Engineer: The target is a lipoprotein from Cytophagia: MNHQTHHPFLSKPGGQVSYLLFAAFFLTLFACGGEKEATQQAVPDAPVYTLVFLDKTQSVHVDKRYVNDKYRQALTDIIEQNMKNKGDKLEVYFIHENTSKARALSLTVRSERDNLEGANATDREGIETAFQLALQKEKGIYLRQLLAKLNQQNTGSSNLSTDIWASLPVIAKAGESGSEVKVYYFSDMVESVKGADRRDFHTNPPKSDAEAETDAKEDTKKLERYAIGSPQVTIVSPFEPTASSKENNPHVTHYWQTLFQELGGVSVEEL

The starting minibinder is: MRRGLSPDEIFEIYEAFLDELEEILKIVKAISDEMSPEEQSAINKMIHAIWQAFPEAFMELLDEAEAEEEEEQ

The predicted pose of the binder on its target:
């Protein structure tokens, strides 16, 4: 673990939030699984398998303050919501011309509660405290690694093609695990691949929702060979709320919403 | 000279803070046979309160430090 310790910790502490805000926020982060354990300990939900696709093409400007802030917050929320129990997994892929071969990070929660069998209430409280502390350490490490990948300069790729279709076999493979699959696209979703059987929405974007639907249904025939199951899909858009429809073409989002619906009845949320 | 901490420095402080809490918990566990259930519960609650009050502050400092670092570039 590399440390940059150029400055001792003598600066301002804490920050700008009151302890009441800290307590409320952190209760959701640390105690969410433990407070209700007084009932029978249920078998944990199926492991969560999170796929994060970070668009590293020139059209997505993560160096811009608004986008970077939005993306950092979304990655923080993803860790807090999805990385809660041993076996929960998160992988990062870069979107560019070689998306399916661009796995940049693989994380798996290792923290596990000690055996609760025969534990009285005080012992269970101590076991839960130890687990939550270990989990918090893992999540901090994960967040640091995710933010490094978010801010990593795009080197070694052309940035000229955006192959988002290539994410589909990655999603299908994750679905084979039996986990609950959650997919997050940090991208403008502008598919841009040369070829007669591909889409180049940079040069020929859909002009209406009807056109987007027609295109998506046509492309489903080519892509249904990927058994993606029913993942949760979220698009984290790189646009300010004031972006024009020329910058942020809503028909591109409609294309993907239709495509995922056709492939598996999957709804797509856009943030 | 910077007025605030870099993002890496804030992560290091947060990691060190959690390491110290772990060491405290290990010590408590090692002597738990010599403690009443009430004493053990009080320490667990204290650890919960300490970390509930602290880590959001580090996340806010991280957000501020990352914003400052990007503006400087």
């Amino acid at each position: 673990m590399n440390h940059q310790t150029h400055h001792p910790f003598l600066s301002k502490p804490g920050g700008q939030v009151s302890y009441l805000l800290f307590a409320a926020f952190f209760l959701t982060l640390f105690a969410c699984g433990g407070e209700k354990e007084a009932t029978q300990q249920a078998v944990p939900d199926a492991p969560v398998y999170t796929l994060v696709f970070l668009d590293k093409t020139q059209s997505v400007h993560v160096d811009k303050r608004y986008v970077n802030d939005k993306y950092r917050q979304a990655l923080t929320d993803i860790i807090e919501q999805n990385m809660k129990n041993k076996g929960d997994k998160l992988e990062v892929y870069f979107i560019h011309e070689n998306t399916s071969k661009a796995r940049a990070l693989s994380l798996t929660v290792r923290s596990e509660r000690d055996n609760l069998e025969g534990a009285n209430a005080t012992d269970r409280e101590g076991i839960e405290t130890a687990f939550q502390l270990a989990l918090q350490k893992e999540k901090g490490i994960y967040l640091r690694q995710l933010l490094a990948k978010l801010n990593q300069q795009n080197t070694g790729s052309s940035n000229l093609s955006t192959d988002i279709w290539a994410s589909l076999p990655v999603i299908a493979k994750a679905g084979e695990s039996g986990s609950e699959v959650k997919v997050y696209y940090f991208s403008d979703m502008v598919e841009s691949v040369k070829g007669a059987d591909r889409r180049d929405f940079h040069t020929n974007p859909p002009k209406s929702d009807a056109e987007a639907e027609t295109d998506a249904k046509e492309d489903t025939k080519k892509l249904e060979r990927y058994a993606i199951g029913s993942p949760q899909v979220t698009i984290v858009s790189p646009f300010e709320p004031t972006a024009s429809s020329k910058e942020n073409n809503p028909h591109v989002t409609h294309y993907w919403q239709t495509l995922f619906q056709e492939l598996g009845g999957v709804s797509v949320e856009e943030l | 000279m910077r007025r605030g901490l870099s993002p890496d420095e804030i992560f290091e402080i947060y990691e060190a803070f959690l390491d110290e809490l772990e060491e405290i918990l290990k010590i408590v566990k090692a002597i738990s046979d010599e403690m009443s259930p009430e004493e053990q519960s009080a320490i667990n609650k204290m650890i919960h309160a300490i970390w509930q009050a602290f880590p959001e502050a580090f996340m806010e400092l991280l957000d501020e430090a990352e914003a400052e670092e990007e503006e400087e570039q």

Where do they meet?

Analyst: Two binder helices lie against a largely helical site. Helix 1 sets hydrophobic residues against target Leu133, Leu143 and Leu147, and acids against Lys137 and Arg144. Helix 2 runs from target Thr122 past Thr129 to Arg72. All structures and outcomes here are predictions, so experiments might show something different.

Engineer: The first trial is N44S with E56L. Binder Asn44 touches target Glu125; Glu56 has no regular partner. Is binding predicted to drop?

Analyst: Yes, it is, so the start remains the incumbent. The variant cannot be placed reliably, leaving no contacts to explain why.

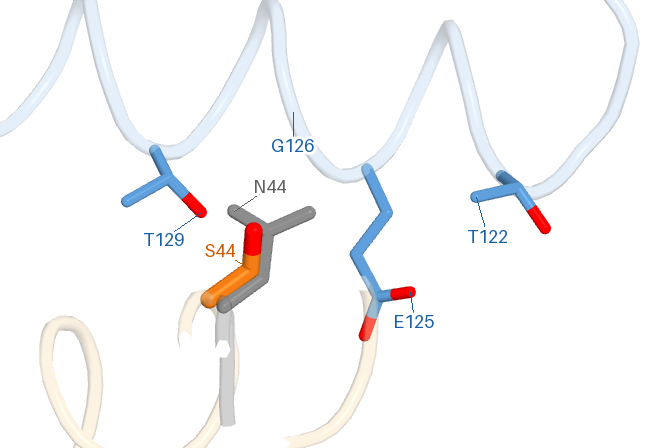
N44S near target Thr122, Glu125 and Thr129, with the old side chain gray, the new orange and target residues blue. Each close-up shows one of several predicted models, with close polar atoms joined by dashes; the text follows the consensus of the predictions, so the two can differ.

Engineer: Binder Glu9 is free, and Met59 rests on target Leu143. Does E9Y with M59K outperform the incumbent?

Analyst: No, predicted binding is on par. Tyr9 stays free, while Lys59 hydrogen-bonds to target Gln73, perhaps offsetting the lost hydrophobic contact.

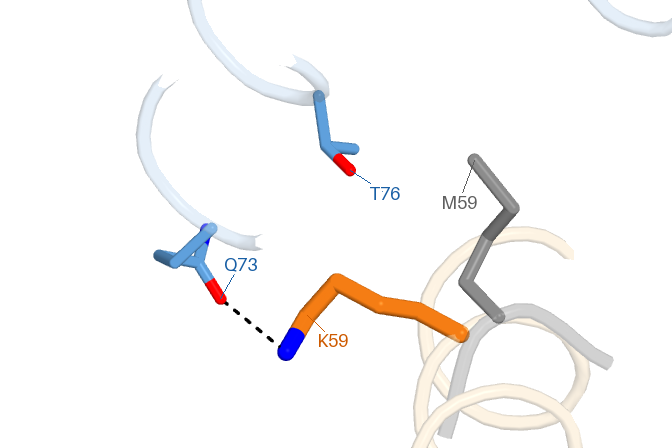
M59K with target Gln73 and Thr76.

Engineer: Binder Ile13 lacks a partner, and Glu70 grazes target Arg65. Does binding survive I13R with E70L?

Analyst: Yes, and it is predicted to improve greatly, making this the incumbent. Arg13 stays free, while Leu70 packs against target Asp63 and Asn68. The binder shifts, and its Glu12 pairs with target Arg144. Leucine plausibly suits a spot beside aspartate better than another acid does, though neither edit is isolated.

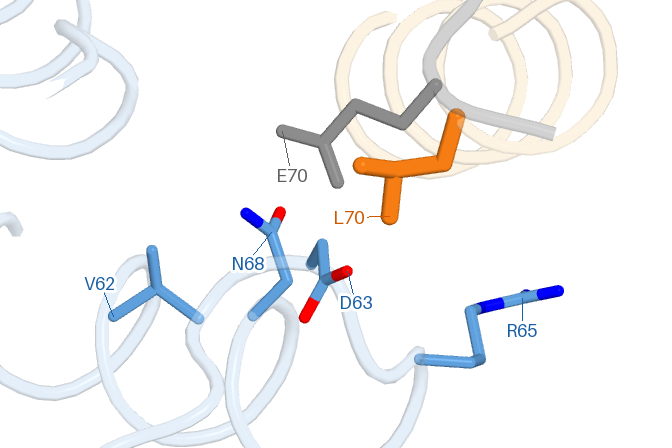
E70L with target Val62, Asp63, Arg65 and Asn68.

Engineer: Binder Leu25 sits on target Thr129 and Ala130; Glu66 touches target Arg72 and hydrogen-bonds to Asn151. Would L25Y with E66Q bind less well?

Analyst: Yes, far less well, as modelled. Tyr25 reaches the backbone of target Gly126, Gln66 loses the hydrogen bond, and binder Leu18 and Glu22 leave target Leu133. The bulky ring may lever helix 1 away.

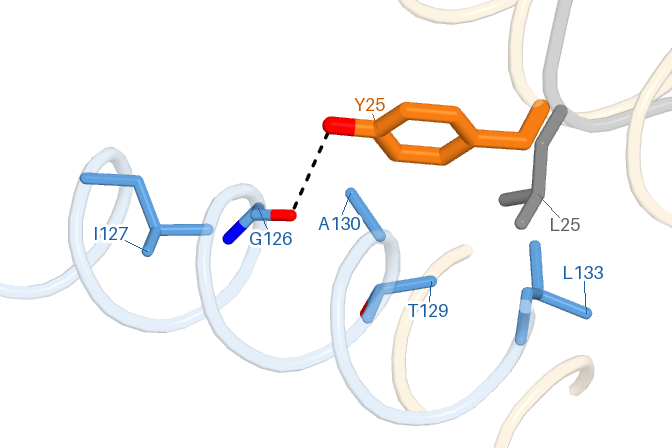
L25Y with target Gly126, Thr129, Ala130 and Leu133.

Engineer: Binder Lys45 brushes target Glu125, and Met59 now lies against target Arg72 and Thr76. Assume K45R and M59Q are introduced. Does binding drop?

Analyst: No, it is predicted to stay level. Arg45 remains marginal, and Gln59 hydrogen-bonds to target Thr76, so this position seems to accept flexible polar residues.

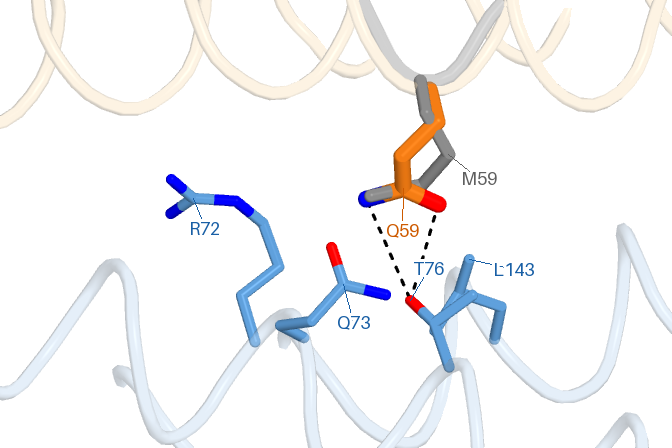
M59Q with target Arg72, Gln73, Thr76 and Leu143.

Engineer: Binder Glu22 touches target Leu133 and pairs with Lys137. Does E22Y, with M59F at that same methionine, beat the incumbent?

Analyst: No, it is predicted to underperform badly, and no reliable pose emerges. Losing the salt bridge or crowding the interface with rigid rings could be responsible.

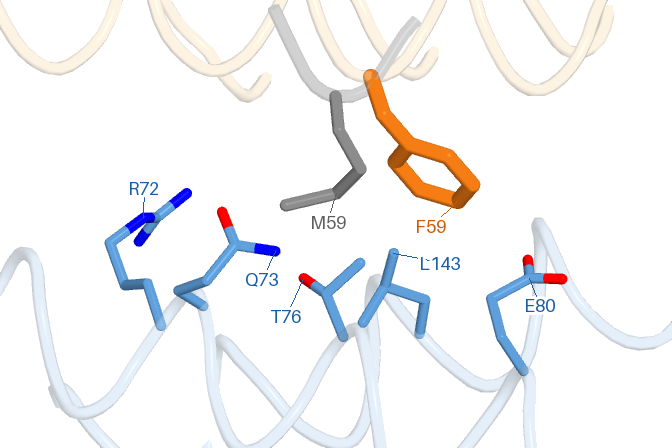
M59F with target Arg72, Thr76, Glu80 and Leu143.

Engineer: Binder Glu12 pairs with target Arg144, and Ile47 meets target Thr129. Does binding survive E12Y with I47M intact?

Analyst: No, predicted binding weakens. Tyr12 finds no partner, Met47 only skims the threonine, and binder Asp8 and Leu25 lose some packing. The missing charge and looser fit may both matter.

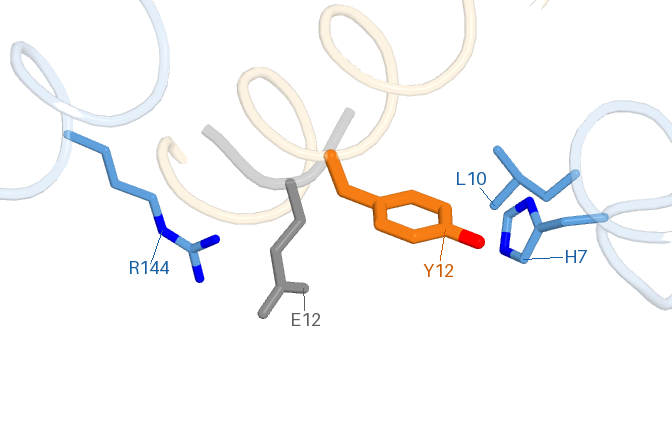
E12Y with target His7, Leu10 and Arg144.

Engineer: Binder Glu20 is free, and Ala67 touches target Arg65. Would E20D with A67H bind less well?

Analyst: No, about as well in the prediction. Asp20 meets target Leu10, and His67 hydrogen-bonds to target Arg65 and Asp69. Why the added contacts bring no gain is unclear.

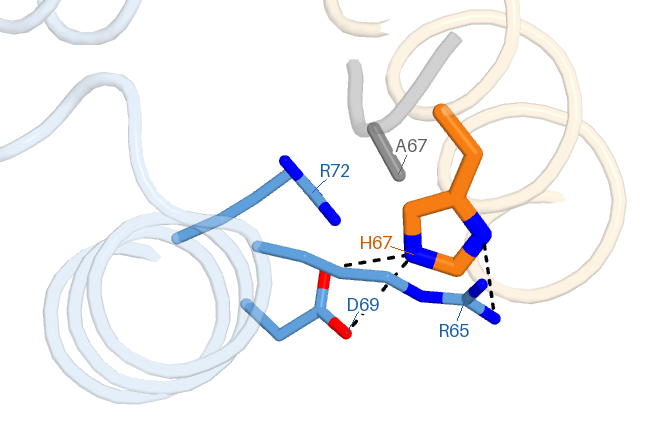
A67H with target Arg65, Asp69 and Arg72.

Engineer: Binder Ala42 and Pro55 have no lasting contacts. With A42E and P55K, is binding predicted to drop?

Analyst: No, it is predicted to rise, and both edits are kept. Glu42 grazes target Cys32, while Lys55 forms a salt bridge with target Glu80. That pairing may help, as may removing a proline from helix 2, but the edits are not separated.

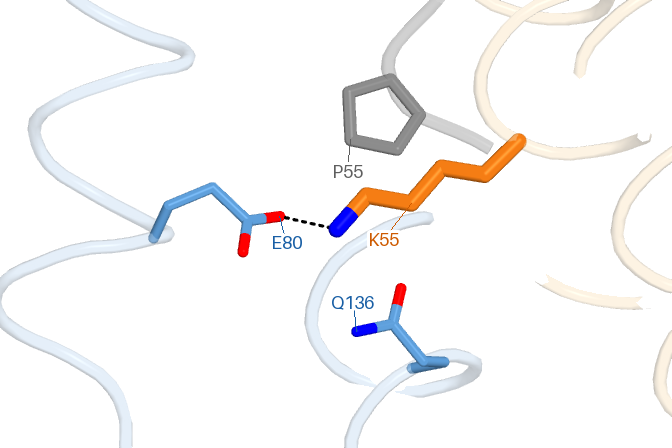
P55K with target Glu80 and Gln136.

Engineer: Binder His48 hydrogen-bonds to target Thr129, and Ala67 still touches target Arg65. Does H48N with A67R outperform the incumbent?

Analyst: Yes, it is predicted to, and it becomes the incumbent. Asn48 keeps the hydrogen bond, and Arg67 pairs with target Asp69 despite the target's nearby Arg65 and Arg72. Binder Lys55 also gains a hydrogen bond to target Gln136. The new salt bridge may outweigh the repulsion, though either edit could contribute.

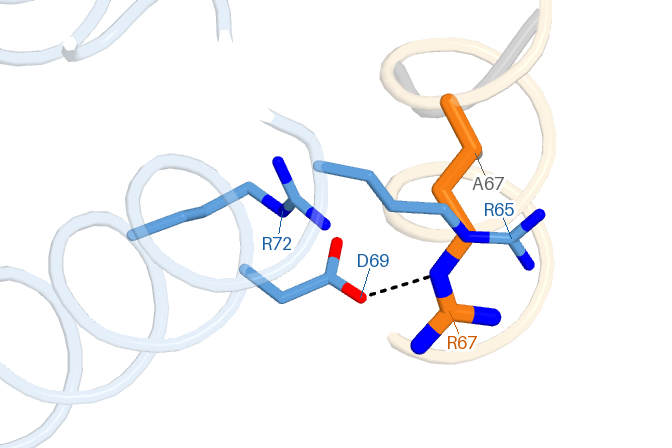
A67R with target Arg65, Asp69 and Arg72.

Engineer: Binder Glu15 now just reaches target Lys137, and Leu25 covers target Thr129 and Ala130. Does binding survive E15H with L25M?

Analyst: Yes, predicted binding is intact. His15 lies against target Lys137 and Ile141, and Met25 against target Gly126 and Thr129. Flexible methionine may fit where tyrosine seems too bulky.

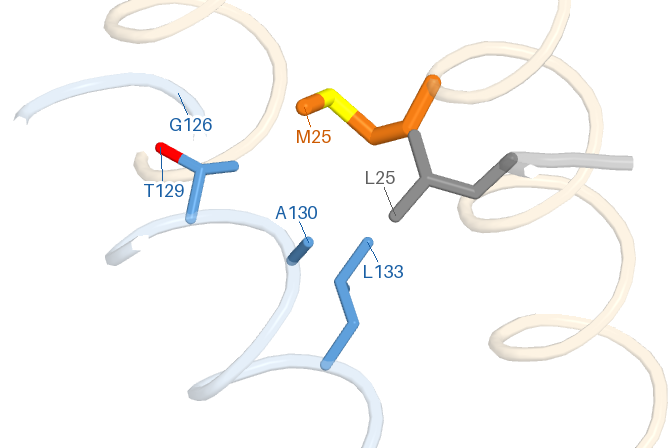
L25M with target Gly126, Thr129, Ala130 and Leu133.

Engineer: Binder Pro37 skims target Thr122, and Glu66 leans on target Arg72. Would P37D with E66M bind less well?

Analyst: No, it is expected to bind about as well. Asp37 settles against the threonine, while Met66 keeps the arginine and adds target Leu147. Position 66 apparently needs no charge.

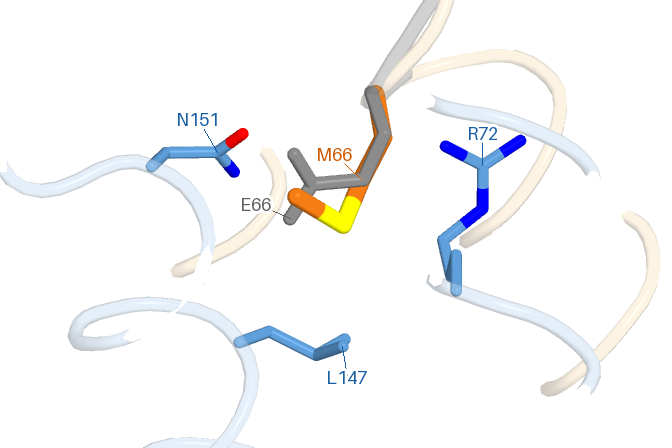
E66M with target Arg72, Leu147 and Asn151.

Engineer: Binder Glu12 still pairs with target Arg144, and Ala49 is free. Suppose E12D and A49K go in. Does binding fall?

Analyst: No, it is predicted to hold level. Lys49 stays free and Asp12 preserves the salt bridge, suggesting either acid serves.

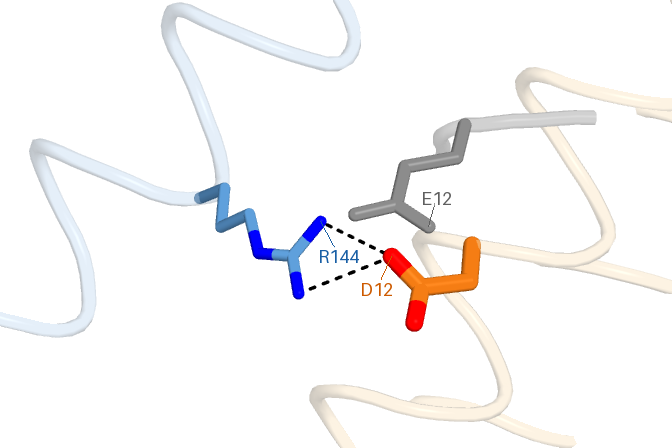
E12D with target Arg144.

Engineer: The binder's Asp63 forms a salt bridge with target Arg72. Does D63A, together with P37D beside target Thr122, outperform the incumbent?

Analyst: No, computed binding is on par. Ala63 hardly reaches the arginine, while Asp37 again meets the threonine. The bridge is either dispensable or compensated.

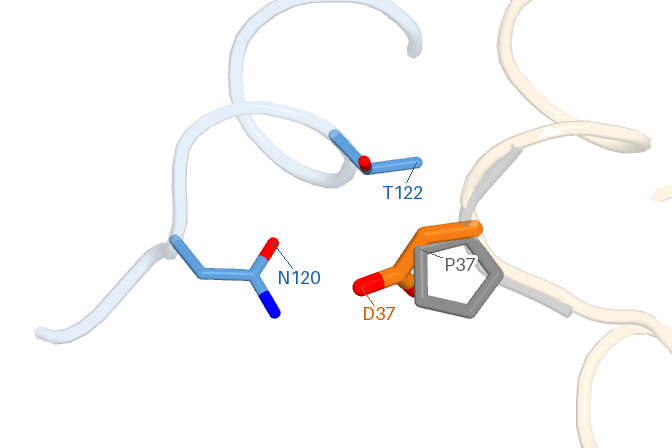
P37D with target Asn120 and Thr122.

Engineer: Binder Glu42 brushes target Leu27, and Phe54 has no stable contact. Does binding withstand E42I with F54Y?

Analyst: Yes, it is modelled as intact. Neither new residue engages the target, which probably explains the tolerance.

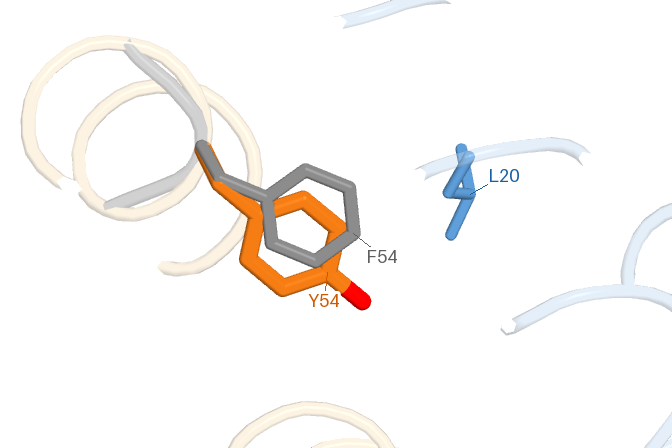
F54Y with target Leu20.

Engineer: Binder Lys45 is now free. Would K45W, with E42F at that marginal glutamate, bind less well?

Analyst: No, predicted binding is similar. Phe42 is unengaged, while Trp45 touches target Gly34 and hydrogen-bonds to the backbone of Glu35. That stretch lies outside the main site and may offer little grip.

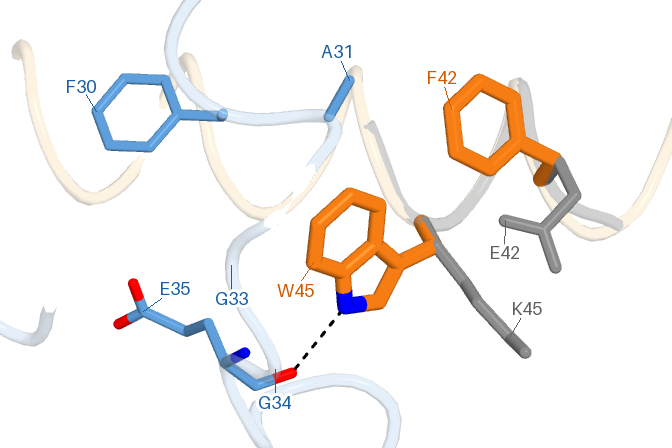
K45W and E42F with target Phe30, Gly34 and Glu35.

Engineer: Binder Leu70 nestles against target Asp63, Arg65 and Asn68. Assume L70E, plus K45R at the free lysine. Is binding predicted to drop?

Analyst: Yes, a drop is predicted. Arg45 stays free, and Glu70 retains only target Asn68. Since K45R also appears in a level trial, the likelier cause is lost leucine packing, perhaps with repulsion from target Asp63.

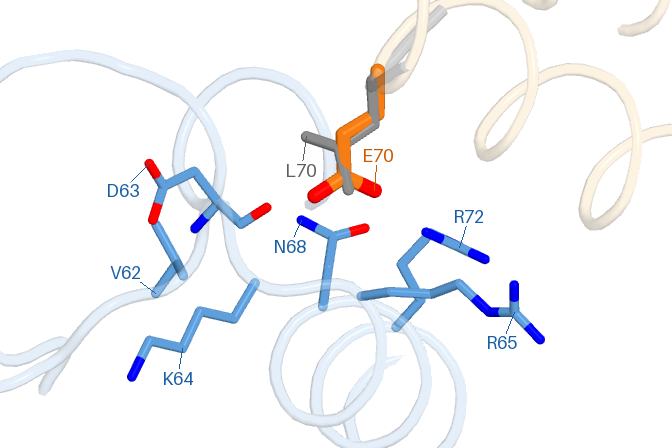
L70E with target Asp63, Arg65, Asn68 and Arg72.

Engineer: Which design is best overall?

Analyst: The one carrying I13R, E70L, A42E, P55K, H48N and A67R, predicted to bind far better than the start: MRRGLSPDEIFERYEAFLDELEEILKIVKAISDEMSPEEQSEINKMINAIWQAFKEAFMELLDEAEREELEEQ

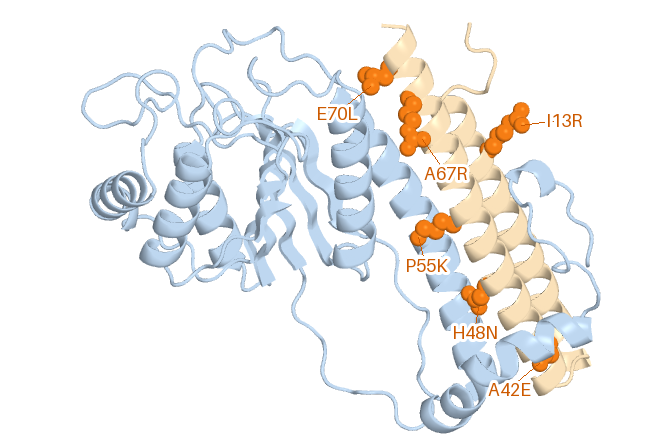
The final complex, with the target pale blue, the binder pale orange and side chains that differ from the start as orange spheres.

Engineer: What does this target want from a binder?

Analyst: The predictions favor a hydrophobic core, with binder Phe11, Leu18, Leu21, Leu25, Ile47 and Trp51 along the target helix from Thr129 to Leu147. Acids flank it: binder positions 8 and 12 face target Arg144, and 19 and 22 face target Lys137.

On helix 2, they favor a hydrogen-bonding residue at 48 for target Thr129, lysine at 55 for target Glu80, arginine at 67 for target Asp69, and leucine at 70 against target Asp63, Arg65 and Asn68. Position 59 accepts flexible side chains, while edits at 42 and 45 seem to offer little.

Because the edits come in pairs, individual effects remain inferences, but the predictions argue against aromatic rings replacing the acids at 12 and 22, bulky rings at 25 and 59, and an acid at 70.